The starting design is a 94-residue minibinder with four helices, directed at a sigma factor regulator C-terminal domain-containing protein from Bacillales.

Target: MQGDQIYEVALSFDKPYKQSDLPLYELPAMTWFWINTYSYRQMKTFQEEAEKNVWSSTFIRENEALGFSVNSPIYSTIKFDSEYEDFLNLLQSSYYDEHQNAFEIMKDIKADDVEILGIVVYGTKEEVIEIIQNPIIQSVSLGGVINNY

Starting design: DDDEIVDKILSALGKAIYYKKNFDKNKKESLKLFFEAADEFKRGMIELVKKGDKELVKKLAKIARKELDKLAKKVGKGSSSFFFFKFYRLLQLL

Computed backbone of the complex, before any changes:
């Protein structure tokens, strides 16, 4: 059977978390972090929408979500901090207003205080089933299946 | 100096394409190697950004996007955008 298929899974958390609050040893390697680059007002709007809608808009939104990857979560605090610094540099250097706005929000936020809204991870069916059991996961979106061409 | 950085960036892109095309032999290892190539690409692009070579970064990002779009068409857009998620997220920032 095709037990070695790899799934991409977008996971939103039940609330924003700082990296110190996440059980990094339990997250798979090769994780993309959805970073909270939203203003306080935007975040309140999202929360109100989620509370009102059965369909909740807590999934990672492809055209709005900003973030960065860390390929090795072991000792990831150091790597997370490095990737966050690079992320800020990219936001600052971007031509797009959305990125400049995000930079202005984030520029004084240290890596230890950065809030994480969700992750994108990769795994076999069994690995994904295990990950989604974590009680901090609010929403799960399956993006696709990585196969042979 | 810029030539050396560009060579590393293009080599990393080529590795990523190779690991995608040969993905079926060891899916988890191929995925790991693909993401390592993506990190190599990212490092090179960041070097150019720090040097202020914005037009070169934009040109290389276009090349990478074009190559990734070709591969995405071959495997179905939903599934293949998956596989290239990290690349597309990086290119979005460039």
């Amino acid at each position: 059977m095709q037990g070695d298929q790899i799934y991409e899974v977008a996971l939103s958390f039940d609330k924003p978390y700082k990296q110190s609050d996440l059980p990094l040893y339990e997250l798979p390697a090769m994780t993309w972090f959805w970073i909270n680059t939203y203003s306080y007002r935007q975040m309140k709007t999202f929360q109100e929408e989620a509370e009102k809608n059965v369909w909740s808009s807590t999934f990672i939104r492809e055209n709005e979500a900003l973030g960065f990857s860390v390929n090795s979560p072991i000792y990831s605090t150091i790597k997370f901090d490095s990737e966050y610094e690079d992320f800020l540099n990219l936001l600052q250097s971007s031509y797009y207003d959305e990125h400049q706005n995000a930079f202005e929000i984030m520029k004084d936020i240290k890596a230890d205080d950065v809030e994480i809204l969700g992750i994108v991870v990769y795994g076999t069916k069994e690995e994904v089933i295990e990950i989604i059991q974590n009680p901090i996961i609010q929403s799960v979106s399956l993006g696709g299946v990585i196969n042979n061409y | 100096d810029d030539d050396e950085i560009v060579d590393k960036i293009l080599s990393a892109l080529g590795k990523a394409i190779y690991y995608k095309k040969n993905f079926d032999k060891n899916k988890k290892e191929s995925l790991k190697l693909f993401f390592e190539a993506a990190d190599e690409f990212k490092r090179g692009m960041i070097e150019l950004v720090k040097k202020g070579d914005k037009e070169l970064v934009k040109k290389l990002a276009k090349i990478a996007r074009k190559e990734l779009d070709k591969l995405a068409k071959k495997v179905g857009k939903g599934s293949s955008s998956f596989f290239f998620f990290k690349f597309y997220r990086l290119l979005q920032l460039l």

Helices 2 and 4 of the binder form most of the interface. Its L31, F35, F82 and F85 cover target strands bearing M30, W32, V120 and Y122. Its K42, R43 and K50 form salt bridges with E83 and D86 on a target helix, while its I46 and L93 meet the target's L90. At the edges, the binder reaches the target's Y95 and C-terminal tail. All structures are computed, as is every verdict on whether a change strengthens, weakens or preserves binding; none is measured.

## Variant 1: F82I

With F82I, predicted affinity for the target stays about the same. The phenylalanine at the start of helix 4 lies against the target's E8 and G143 and makes a backbone hydrogen bond to Y122. Isoleucine loses that bond but touches the target's E8, Y122 and I146, apparently an even trade. The starting design is kept.

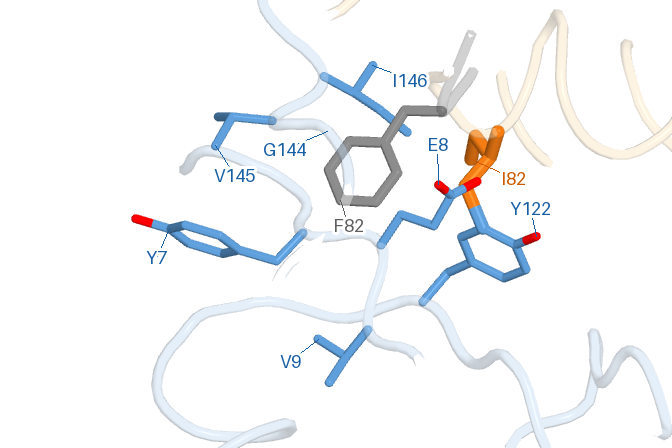
F82I near the target's E8, Y122 and I146, with the old side chain in gray, the new one in orange and target residues in blue. Dashes in these pictures mark polar contacts in a single prediction; the text follows the consensus of the predictions, so the two can differ.

## Variant 2: K54V/E55I/F82S

Placed in the starting design, K54V/E55I/F82S leaves modelled binding about where it was. On helix 3, V54 preserves the lysine's contact with the target's Y95, while I55 gives up a marginal one. The small S82 only grazes the target's strands. A large side chain at 82 thus seems dispensable in this setting, although the other mutations could mask a cost. Nothing is carried forward.

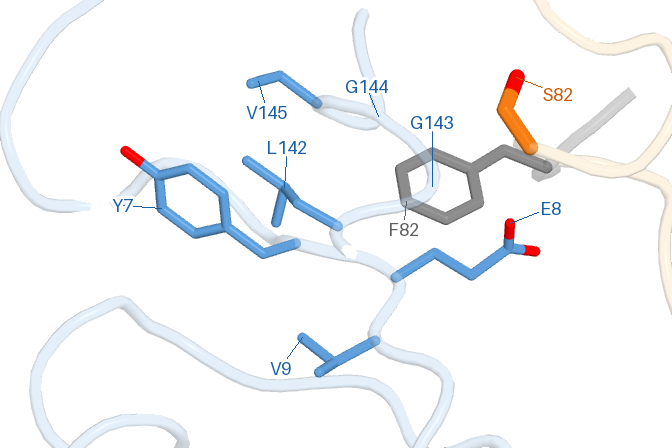
F82S beside the target's E8, G143 and G144.

## Variant 3: K20E/L31G/K50I/L93Y

When K20E/L31G/K50I/L93Y is present, the binder's hold is expected to loosen greatly. No reliable bound structure emerges, so only the old contacts offer clues. Glycine removes the leucine that covered the target's Y122 and I146, and may destabilize helix 2. I50 cannot form the salt bridge to the target's D86, and positions 20 and 93 previously met its Y149 and its F87 and L90, respectively. The blame cannot be divided, and the variant is dropped.

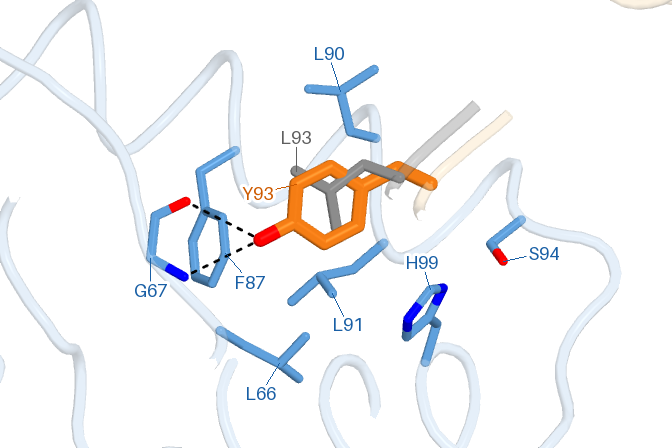
L93Y among the target's L66, F87, L90 and H99.

## Variant 4: D24N/D39E/I46K/E55K

Within the binder, D24N/D39E/I46K/E55K sharply decreases predicted affinity. Again the placement on the target is uncertain. I46K puts a charge where a hydrocarbon side chain lay against the target's D86 and L90, and D39E lengthens the side chain that hydrogen-bonded to its N71. Either might disturb helix 2, though neither is tested alone. The starting design remains the best so far.

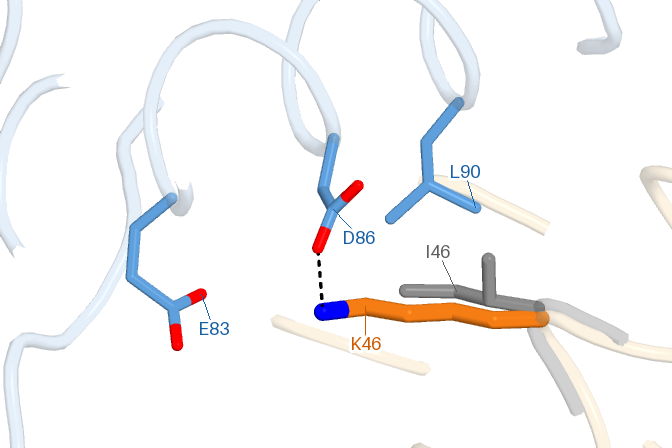
I46K facing the target's E83, D86 and L90.

## Variant 5: K32H/F83Y/F85L

For K32H/F83Y/F85L, the prediction is a decline in affinity. H32 loses the lysine's contact with the target's M30. On helix 4, Y83 leaves the target's I146, and L85 no longer covers its W32 and V120. All three changes give up nonpolar packing, a plausible reason for the result, and none is kept.

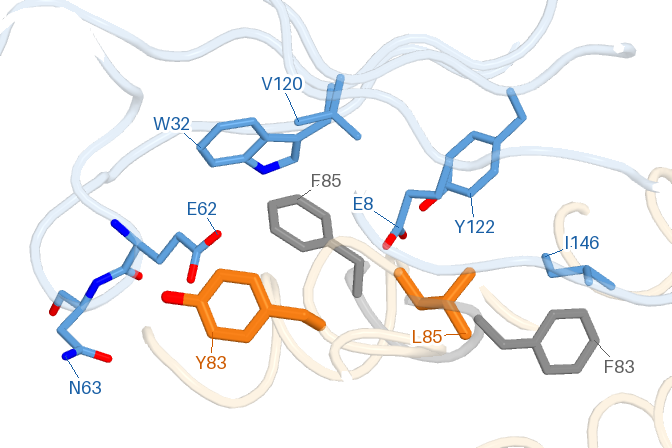
F85L and F83Y with the target's E8, W32, V120, Y122 and I146.

## Variant 6: K58H

With K58H, affinity for the target will probably increase. Histidine, like the lysine before it on helix 3, rests against the target's Y95, and its ring may suit that aromatic neighbor. The binder's K54 gains a hydrogen bond to the backbone of the target's S93, while the binder's D24 loses one to N148. This single mutation earns the credit, though the contacts only partly explain why. It becomes the best design so far.

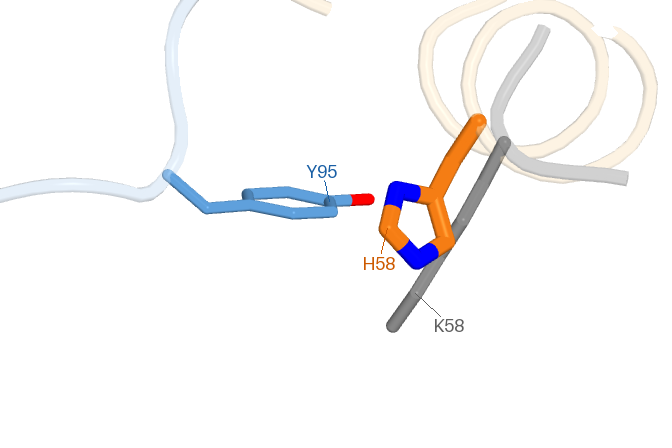
K58H next to the target's Y95.

## Variant 7: K42Q/K50R/F82M/L90I

Introduced into the K58H design, K42Q/K50R/F82M/L90I shifts modelled binding very unfavorably. Neutral Q42 loses the lysine's salt bridge to the target's E83 and its hydrogen bond to S69, whereas R50 preserves the bridge to D86. Neither M82 nor I90 holds a lasting contact, and the binder's F85 leaves the target's W32. Weakening both the charged and nonpolar patches may explain the size of the drop. The variant is discarded.

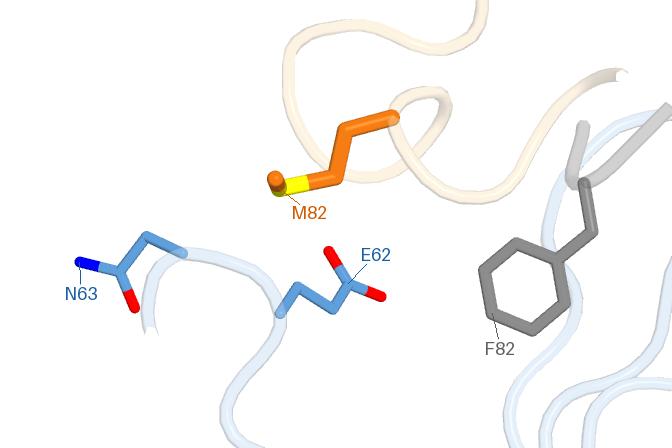
F82M near the target's E62 and N63, with the old binder laid onto the new pose.

## Variant 8: F82I/F83Y/F85E

Given F82I/F83Y/F85E, the binder's hold is predicted to loosen. I82 now only brushes the target's E62, and Y83 moves from its I146 to E8 and G143. E85 abandons the target's W32 and V120, a nonpolar surface poorly suited to a carboxylate. Since F82I alone was neutral earlier, suspicion falls on positions 83 and 85. The K58H design stands.

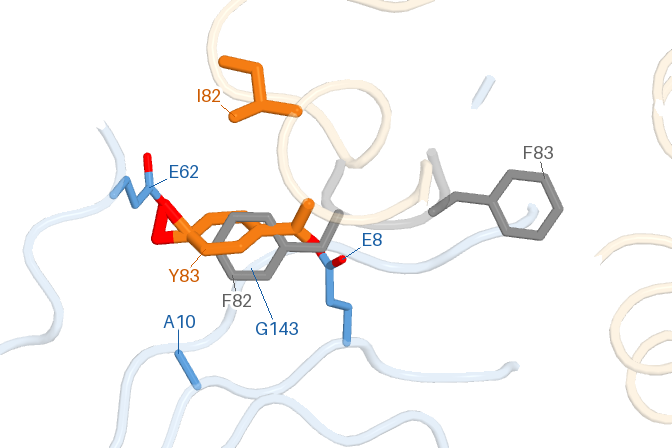
F82I and F83Y near the target's E8, E62 and G143, with the old binder laid onto the new pose.

## Variant 9: K20V/H58K/F82I/K86Y

Within the binder, K20V/H58K/F82I/K86Y increases computed affinity. V20 and the restored K58 lose touch with the target's Y149 and Y95, respectively, but helix 4 gains packing. I82 settles among the target's I6, E8, Y122, G144 and I146. Y86 keeps the lysine's contact with the target's S69, hydrogen-bonds to it and also reaches M30.

Tyrosine's ring and hydroxyl suit such a mixed surface, and the gains on helix 4 may outweigh the peripheral losses, although no mutation can be credited separately. This is now the best design so far, and H58 is not carried further.

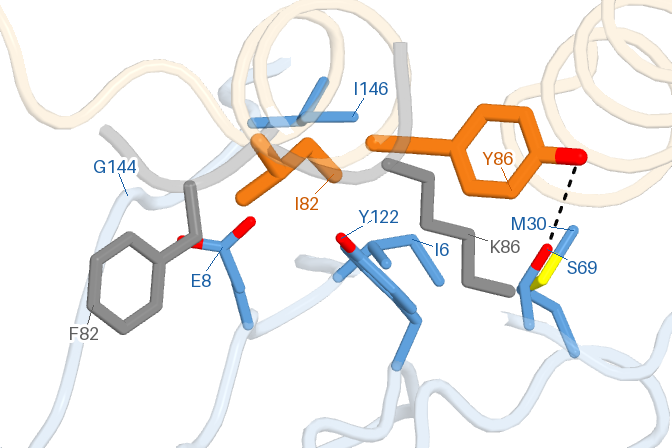
F82I and K86Y against the target's I6, E8, M30, S69, Y122 and I146.

## Variant 10: F35Y/I46F/F85M

The forecast for F35Y/I46F/F85M is a steep decline from the best design so far. The complex cannot be modelled with confidence. Y35 adds a hydroxyl where phenylalanine met the target's M30 and Y122, F46 adds bulk beside its D86 and L90, and M85 removes the ring over its W32. These sites may need a close fit, but their effects cannot be separated. All three mutations are dropped.

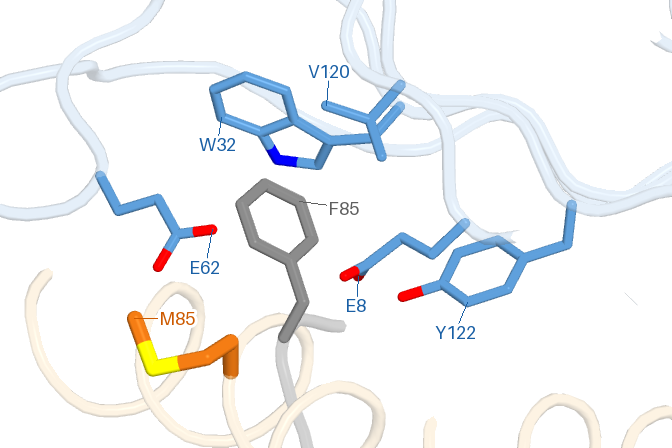
F85M near the target's E8, W32 and V120.

## Variant 11: D39R/K54L/R89N/L93Y

With D39R/K54L/R89N/L93Y, affinity will probably fall a long way. R39 trades a hydrogen bond to the target's N71 for a position near its like-charged K79, and the binder's R43 loses its salt bridges to the target's E83 and D86. N89 still meets the target's W32 but lacks the arginine's bonds to the backbone of E62 and A65. L54 remains marginal.

Y93 actually broadens its contacts, reaching the target's L66, L91 and H99. Added contact at one site evidently does not ensure a better interface, and the variant is rejected.

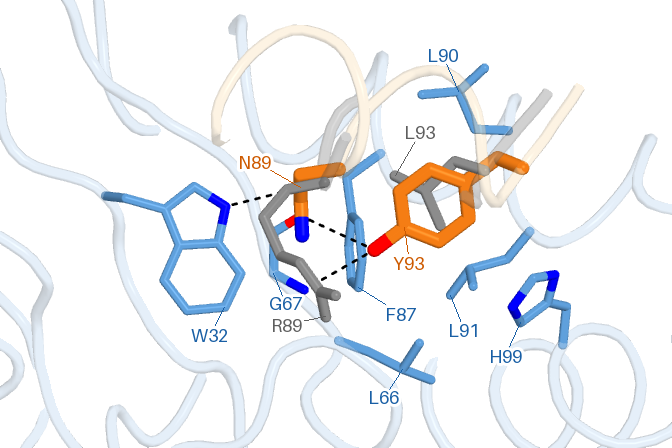
L93Y and R89N with the target's W32, L66, F87, L90 and H99.

## Variant 12: F23I/E36Q/I46L

Placed in the best design so far, F23I/E36Q/I46L shifts predicted binding unfavorably. The loop residue I23 loses the phenylalanine's contact with the target's I146. L46 still meets the target's D86 and L90, and Q36 stays at the fringe of its N71, but the binder's D39 lets go of that asparagine. The losses at 23 and 39 may contribute, and the best design is unchanged.

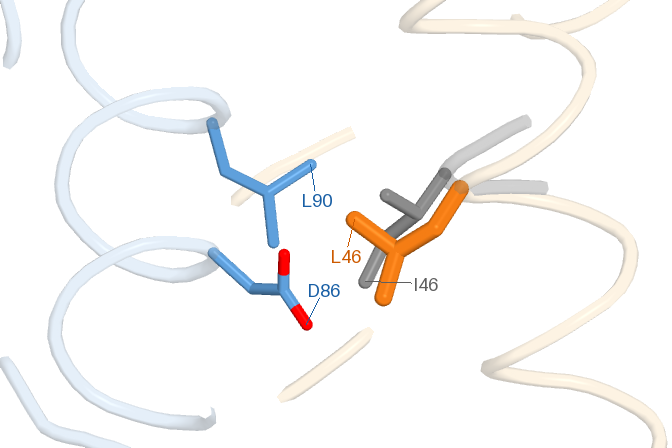
I46L against the target's D86 and L90.

## Variant 13: L93R

Once L93R is present, the binder's hold is expected to loosen severely. No dependable bound arrangement is found, and here one mutation is responsible. The leucine at the end of helix 4 sat against the target's F87 and L90, where a long, charged side chain is probably hard to accommodate. Both variants with tyrosine here also fared badly, consistent with a need for a compact nonpolar residue. Leucine stays.

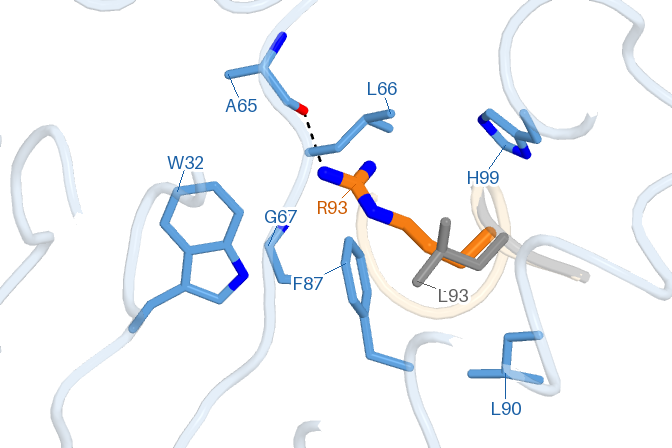
L93R among the target's L66, F87, L90 and H99.

## Variant 14: V49I/A72K/I82F

Within the binder, V49I/A72K/I82F decreases modelled affinity. I49 makes weaker contact than valine with the target's L90, and F82 lacks the isoleucine's reach to its G144 and I146. The binder's K50 also loses its salt bridge to the target's D86. K72 newly touches the target's Y149, apparently too little to compensate. None of the three is kept.

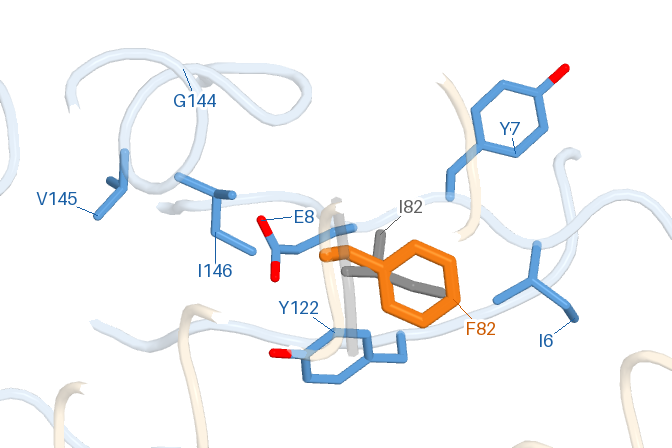
I82F among the target's I6, E8, Y122, G144 and I146.

## Variant 15: K15R/I46V/V49A/F83M

The computed assessment of K15R/I46V/V49A/F83M is a decline in affinity. Positions 15 and 83 have no stable target contact before or after. V46 still meets the target's D86 and L90, but the smaller A49 only skims L90. The binder shifts as a whole, gaining some contacts while its F35 leaves the target's Y122 and its D39 leaves N71. Trimming two neighboring side chains may unseat helix 2. The variant is set aside.

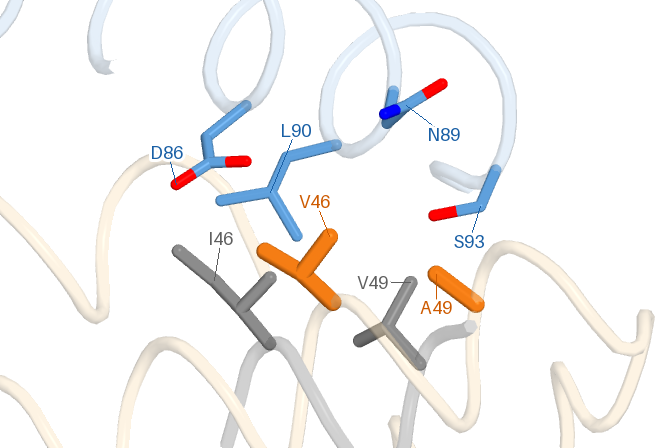
I46V and V49A facing the target's D86, N89, L90 and S93.

## Variant 16: K27A/I46V/L90E

With K27A/I46V/L90E, affinity for the target will probably increase. A27 gives up the lysine's contacts with the target's I146 and N147 and touches N148 instead. The binder's S79 and S81 now form backbone-to-backbone hydrogen bonds with the target's N147 and V145, perhaps because the shorter side chain makes room. The binder's E90 hydrogen-bonds to the target's S69, where leucine made no lasting contact, and V46 preserves the isoleucine's packing.

The binder's D39 and F85 lose the target's N71 and W32, respectively, so those contacts are not indispensable. The three mutations are kept together, with no individual credit.

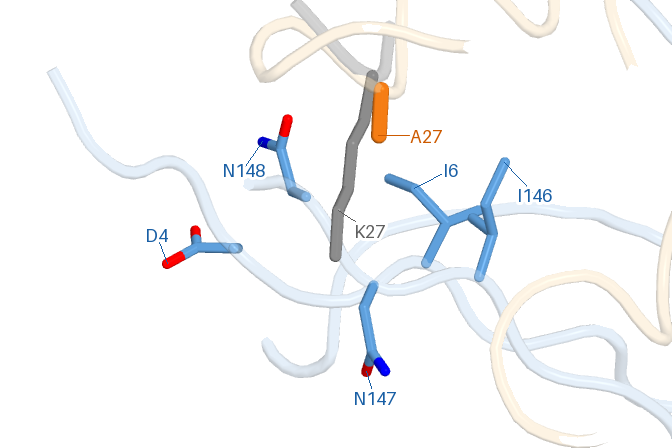
K27A beside the target's I146, N147 and N148.

## What the predictions favor

The best design overall is variant 16, which carries K20V/K27A/I46V/F82I/K86Y/L90E. Its predicted binding is far better than that of the start, and its interface is modelled with confidence.

Final design: DDDEIVDKILSALGKAIYYVKNFDKNAKESLKLFFEAADEFKRGMVELVKKGDKELVKKLAKIARKELDKLAKKVGKGSSSIFFFYFYRELQLL

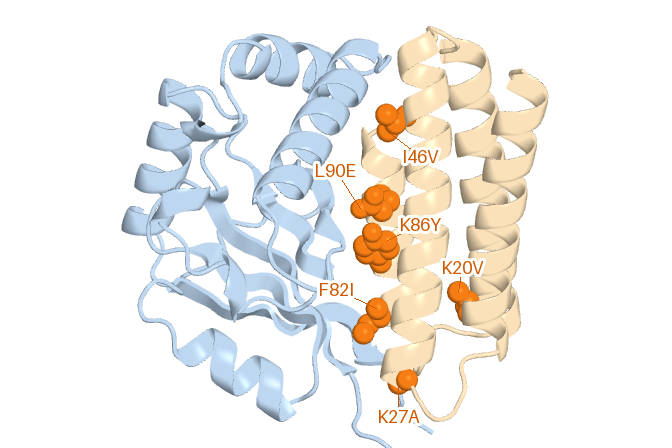
The final complex, with the target in pale blue, the binder in pale orange and side chains that differ from the start as orange spheres.

Over the target's strands, the predictions favor nonpolar packing: binder F35 against M30 and Y122, I82 among I6, Y122 and I146, and F85 near E8 and G143. Position 82 is tolerant, and the value of isoleucine depends on its surroundings. Every variant replacing F85 fares worse, though always alongside other mutations. Binder Y86 and E90 supply hydrogen bonds to the target's S69, while the backbone at 79 and 81 pairs with its V145 to N147 segment, accompanied by a small residue at 27.

Along the target's helix, the predictions favor positive charges at binder positions 42, 43 and 50 opposite E83 and D86. Compact nonpolar residues suit the area around the target's F87 and L90: valine or isoleucine at 46, valine at 49 and leucine at 93.

The clearest thing to avoid is arginine at 93. Grouped mutations also warn against tyrosine there, bulk or charge at 46, a neutral residue at 42, and arginine at 39 near the target's K79.